# Mutating a minibinder against a DUF2911 domain-containing protein

The target is a DUF2911 domain-containing protein from the Bacteroidota/Chlorobiota group.

Target sequence: MNVSRSMAVLRTTILAALLLACEFPTIAQQPILSPRDSVQMRLNGKRIFIDYGRPSMRGRVIMGGLVPYTRWWRTGANEATSFKTDADLFIGDSLVPKGEYTLYTFPSAKQWKLVVNRQTGQWGTIYTPELDLVRVGMYTRKLRKAVEKFTIRLEKTGKTTGILHLIWEKTDVWVPFRLAPNDVTKAQR

Starting minibinder sequence: MNILEAQIIHTILVILITAYNVYKMETSKDEEKYEAIVLLTVIQGLEVQKEFRKIVKELREIEEDQ

The structures and changes in binding described here are all computed predictions, not measurements.

## E61A

What happens when glutamate 61, late in the binder's second helix, becomes alanine? E61A scores far below the starting design, which remains the current lead.

E61 lies against the target's R58 and forms a salt bridge with it. Alanine has neither the charge nor the reach to do this, and the variant has no reliably predicted binding arrangement. The charge pair may help hold this end of the helix against the target's loops.

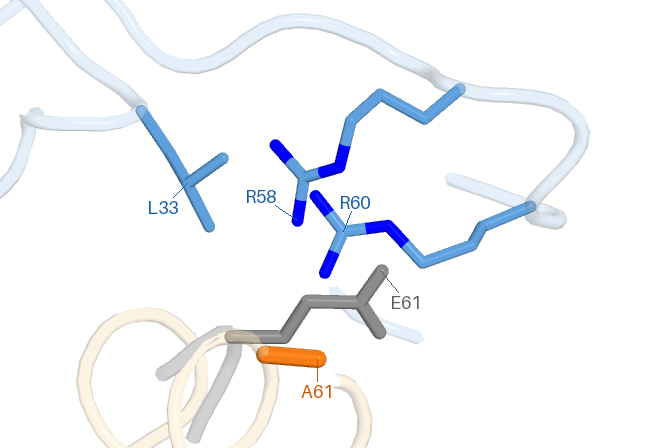
E61A, laid onto the earlier design's pose, with target L33, R58 and R60; in the close-ups the old side chain is gray, the new one orange and the target's residues blue. These views use one predicted model apiece and draw its polar contacts as dashes; the text goes by what most predictions agree on, which may be fewer bonds.

## F52M

Can methionine stand in for the phenylalanine at position 52 of the second helix? F52M is predicted to be harmful and is set aside.

F52 rests against the target's E23 and I27, whereas M52 makes no lasting contact. Elsewhere, binder V42 picks up target L15, and binder R60 moves its hydrogen bond from the side chain of target Q30 to its backbone. Both residues tried at 52 are hydrophobic, so the broad, rigid ring probably supplies a fit that a flexible chain lacks.

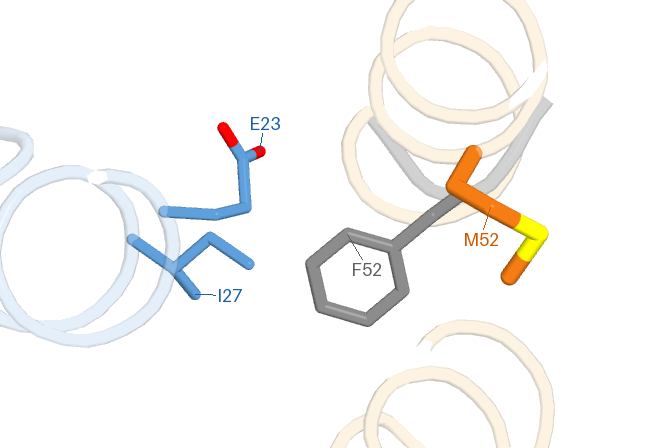
F52M with target E23 and I27.

## Y34N

How does the binder respond to asparagine in place of Y34, early in the second helix? With Y34N it scores far below the current lead.

The tyrosine covers S4, R5 and A8 on the target's N-terminal helix. Without it, the prediction cannot place the binder with any certainty. A short, polar asparagine likely leaves much of that surface uncovered, and it is also a weak helix former.

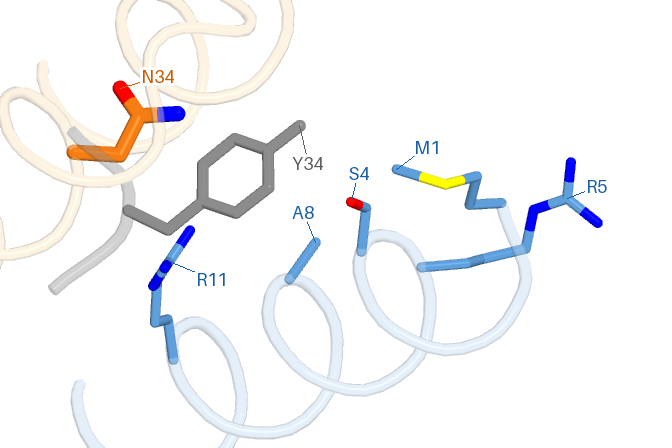
Y34N with target M1, S4, R5, A8 and R11.

## Q49I

What does isoleucine do at Q49, midway along the second helix? Q49I is predicted to be very harmful.

The glutamine touches the target's E23 and hydrogen-bonds to it. Isoleucine's branched hydrocarbon side chain cannot make such a bond, and no dependable model of the complex emerges. A plausible reading is that this polar part of the target needs a neighbor able to hydrogen-bond.

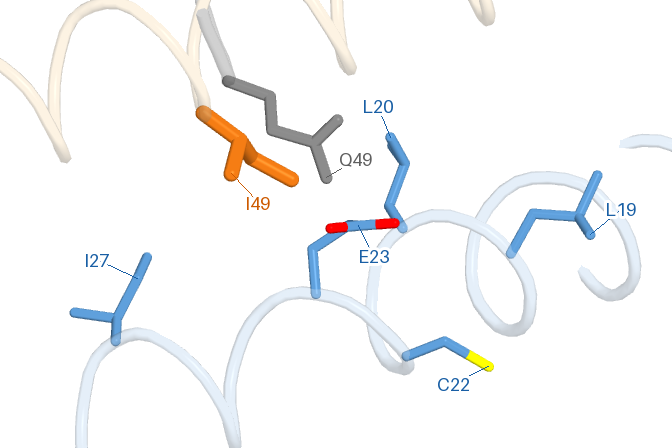
Q49I with target L19, L20, C22, E23 and I27.

## E64Q

Does it matter whether position 64, at the end of the second helix, carries an acid or an amide? E64Q scores far below the current lead.

E64 nestles against target I32, L33 and N78. Its side chain hydrogen-bonds to the backbone of L33 and S34 and to the side chains of S34 and N78, while its own backbone bonds to R74 and N78. Glutamine is almost the same shape, yet the variant's placement is uncertain. This suggests that the site depends on the carboxylate, whose charged oxygens are well suited to accepting bonds from backbone NH groups.

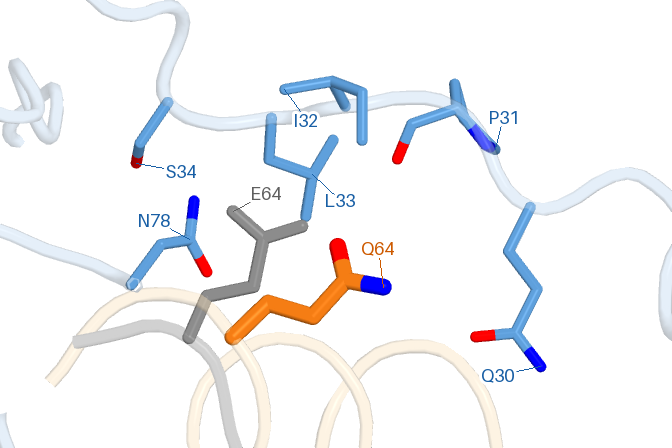
E64Q with target Q30, P31, I32, L33, S34 and N78.

## E63H

What about histidine one position earlier, at E63? E63H is predicted to be harmless but brings no gain, so the current lead stays.

E63 only grazes the target's R74 and W123. H63 leans on W123 and hydrogen-bonds to it through the binder's backbone. The glutamate's charge thus appears dispensable, and the added contact does not translate into better predicted binding.

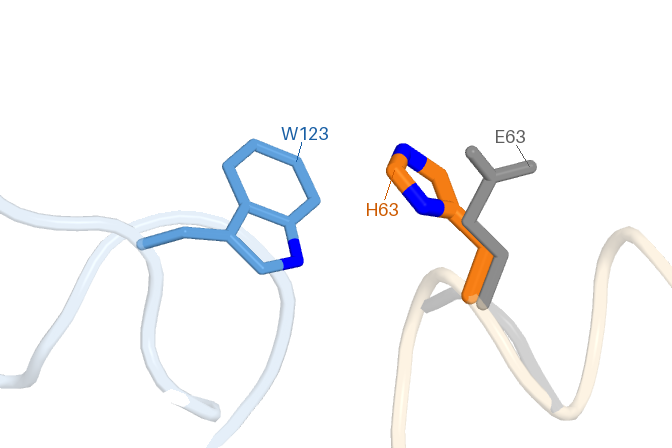
E63H with target W123.

## Q7N

What follows from shortening Q7, in the first helix, to asparagine? The Q7N variant scores far below the current lead.

Q7 lies against the target's F24 and I27. Asparagine keeps the amide but has one methylene fewer, and the prediction settles on no clear complex. Reduced reach, a lower preference for helices, or both could be responsible.

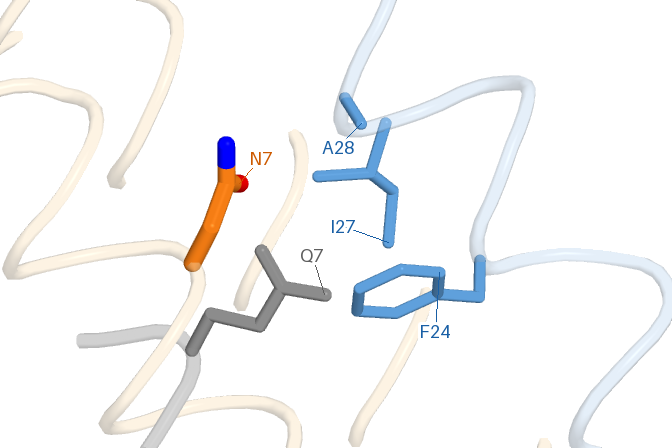
Q7N with target F24, I27 and A28.

## Q66N

How does the same shortening play out at Q66, the binder's last residue? Q66N scores level with the current lead and is not carried forward.

Q66 sits just beyond the second helix, touching target L66 and hydrogen-bonding through its backbone to target R74. N66 gives up the leucine contact but keeps the bond, which needs no particular side chain. The contact with L66 seems to contribute little.

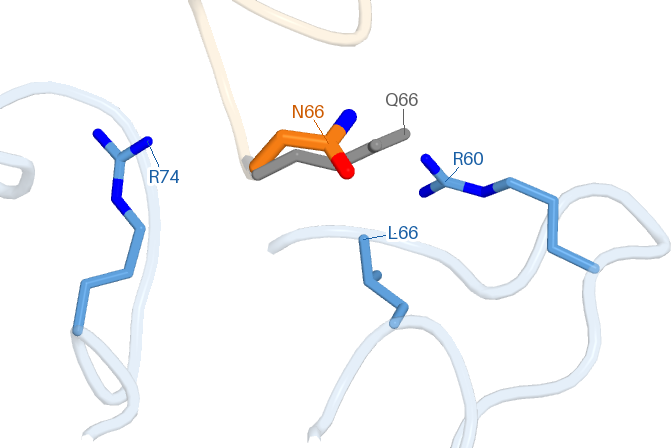
Q66N with target R60, L66 and R74.

## E64Y

Does an aromatic side chain suit position 64? E64Y is predicted to be strongly harmful.

Tyrosine replaces the carboxylate that bonds to target L33, S34 and N78 with a bulky, neutral ring, and the binder can no longer be placed reliably. Crowding may play a part, but the similarly sized glutamine also fares badly here. Loss of the carboxylate is the simplest explanation for both.

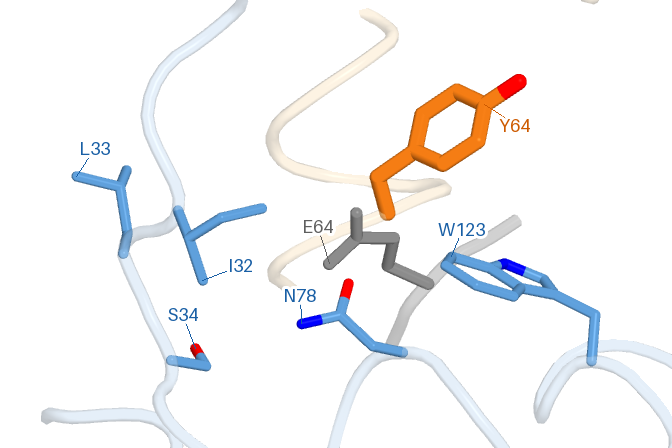
E64Y with target I32, L33, S34, N78 and W123.

## M25W

What comes of exchanging M25, late in the first helix, for tryptophan? M25W scores far below the current lead.

The methionine fits against A8, V9 and T12 of the target's helix, and the tryptophan variant yields no trustworthy bound structure. Small target residues like these let helices approach closely. A flexible methionine can adapt to such a gap, whereas a rigid indole may be too large for it.

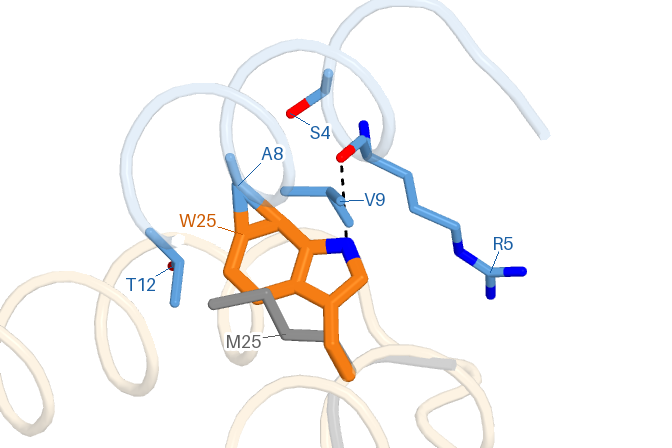
M25W with target S4, R5, A8, V9 and T12.

## E63T

How does threonine fare at position 63? E63T is predicted to do a great deal of harm.

The variant has no well-defined position on the target, which E63's faint contacts with target R74 and W123 do not explain. Since histidine is tolerated, lost charge is an unlikely cause. Threonine branches right beside the backbone and might distort the end of the helix, next to the closely fitted E64.

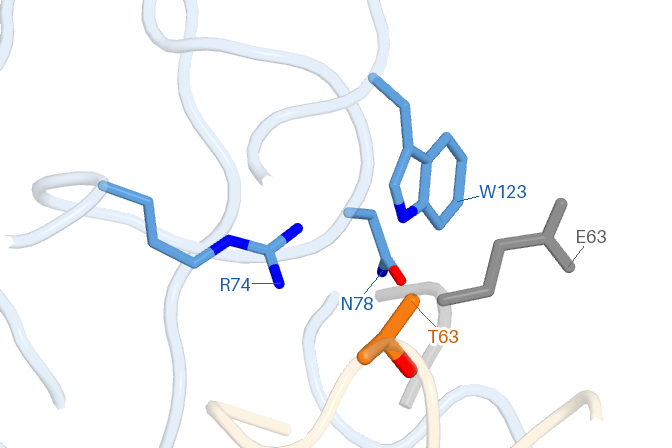
E63T with target R74, N78 and W123.

## T18V

What is the effect of turning T18, in the first helix, into valine, a methyl for a hydroxyl? T18V scores below the current lead.

Both residues touch the target's A16. The differences appear far away, where binder E61 gains contact with target L33 and binder R60 loses its hydrogen bonds to target Q30 and the backbone of P31. The local contacts do not account for the result, but extra hydrophobicity brings no predicted benefit here.

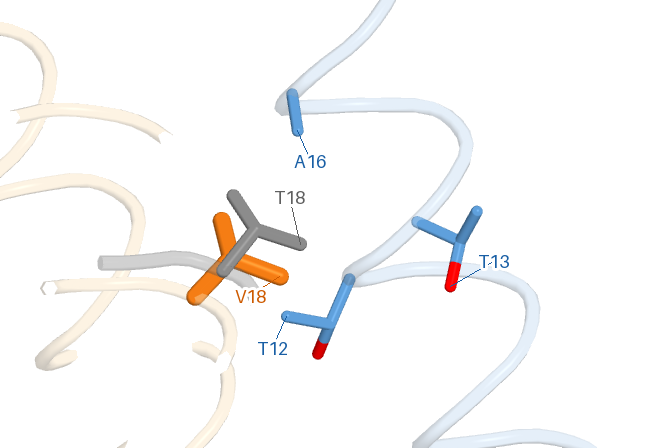
T18V with target T12, T13 and A16.

## Q49H

What does histidine do at position 49? Q49H scores above the starting design and becomes the current lead.

Where glutamine bonds to the target's E23, histidine lies against L19 and C22 and hydrogen-bonds to T26. The surroundings rearrange as well. Binder Q7 leaves target F24 to touch and hydrogen-bond to E23, and binder I3 reaches target I27. Binder M25 loses target T12, and binder R53 loses its salt bridge to E23.

Histidine offers both a flat face for nonpolar contact and nitrogens for hydrogen bonding. That combination may explain the order at this position: isoleucine cannot form the bond, glutamine can, and histidine adds a ring while Q7 takes over as E23's partner.

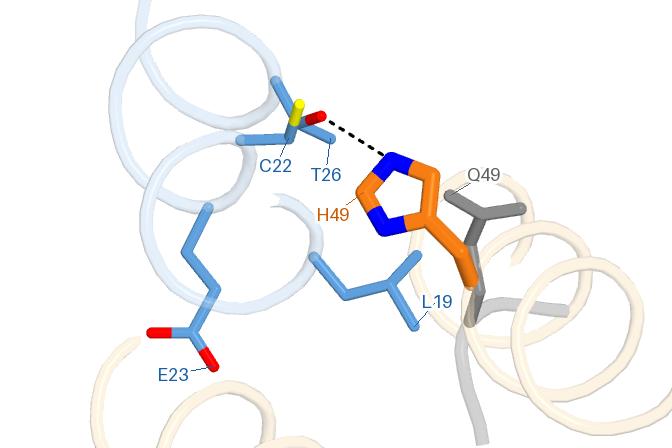
Q49H with target L19, C22, E23 and T26.

## E63R

With H49 in place, what does reversing the charge at position 63 do? E63R is predicted to be harmful.

In the current lead, the backbone of E63 hydrogen-bonds to target R74 and W123. Arginine keeps these bonds and adds contact with W123, so no lost interaction explains the drop. A full positive charge near target R74 may be unwelcome, a cost that the mostly neutral histidine would avoid.

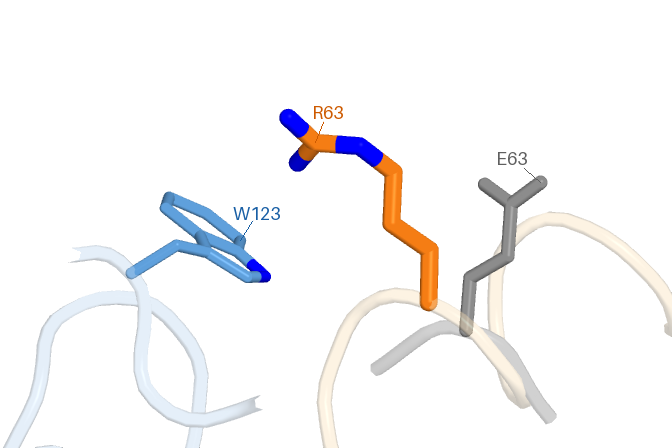
E63R with target W123.

## Q66R

And what does arginine do at the binder's C-terminus? Q66R scores below the current lead, which stays as it is.

R66 still touches target L66, but the backbone hydrogen bond to target R74 disappears, and binder Q7 loses contact with target I27. Asparagine keeps that bond and is harmless, so the bond may matter more than the leucine contact. Repulsion from the target's nearby arginines could be what displaces it.

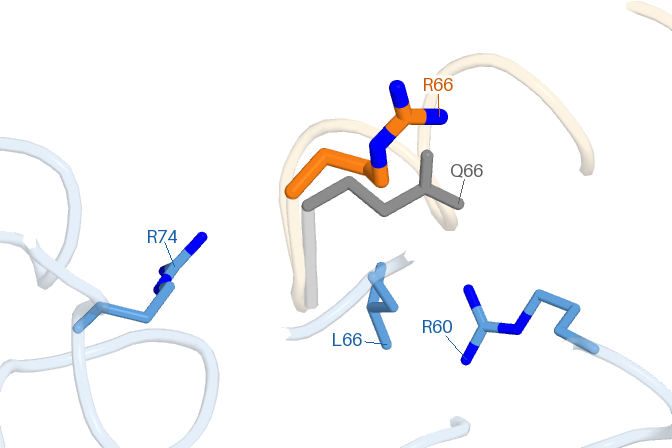
Q66R with target R60, L66 and R74.

## R60T

What happens when the binder's own R60, in the second helix, becomes threonine? R60T is predicted to be helpful, and the variant, Q49H+R60T, takes over as the current lead.

The arginine touches target Q30 and hydrogen-bonds to the backbone of target I27. Threonine keeps only the Q30 contact, and binder Q7 also loses its contact with I27. The contacts therefore do not explain the gain. Removing a long, positive side chain may suit a binder end that approaches the target's arginine-rich loops.

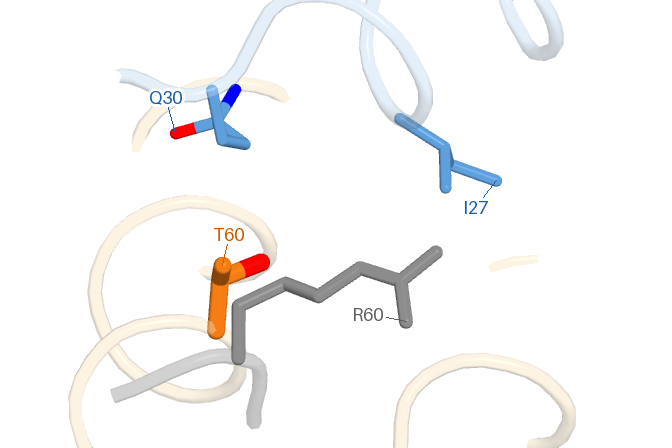
R60T with target I27 and Q30.

## The resulting design

The best design overall is Q49H+R60T. It scores far above the starting design, and its interface is predicted with confidence.

Final sequence: MNILEAQIIHTILVILITAYNVYKMETSKDEEKYEAIVLLTVIQGLEVHKEFRKIVKELTEIEEDQ

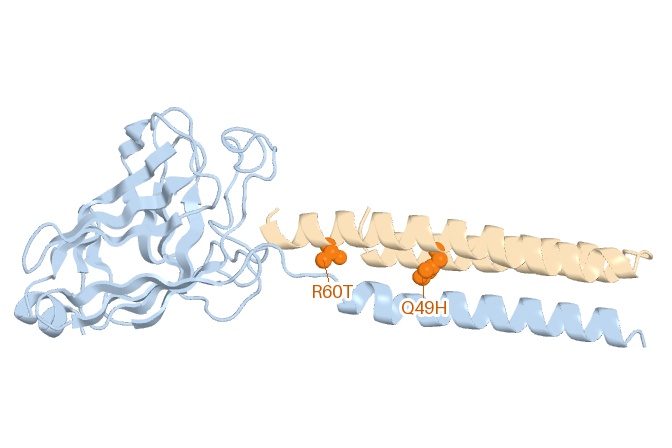
The whole final complex, with the target pale blue, the binder pale orange and the side chains that differ from the start as orange spheres.

## What this target wants from a binder

The predictions favor two helices lying along the target's N-terminal helix, with an acidic end reaching into its loops.

Near the start of the target's helix, they favor the aromatic Y34 against S4 and R5 and the flexible M25 against A8 and V9. Further along, they favor histidine at 49 against L19, C22 and T26, the ring of F52 against E23, T26 and I27, and a full-length glutamine at 7 beside E23. The model also shows salt bridges from binder E26 and E35 to target R5 and R11, and binder V14 against target A16, L19 and L20, though no variant tests these.

At the loops, the predictions favor the carboxylate of E64, bonded to target L33 and S34. They prefer glutamate to alanine at 61, although in the final model it touches target L33 rather than R58. The untested binder D65 pairs with target R58 and R60. Positions 63 and 66 bond through their backbones and tolerate histidine and asparagine respectively, while threonine is preferred to arginine at binder position 60.

The predictions weigh against arginine at binder positions 60, 63 and 66, neutral replacements for E64, and asparagine at 7 or 34. They also disfavor tryptophan at 25, methionine at 52, and the branched substitutions T18V, Q49I and E63T.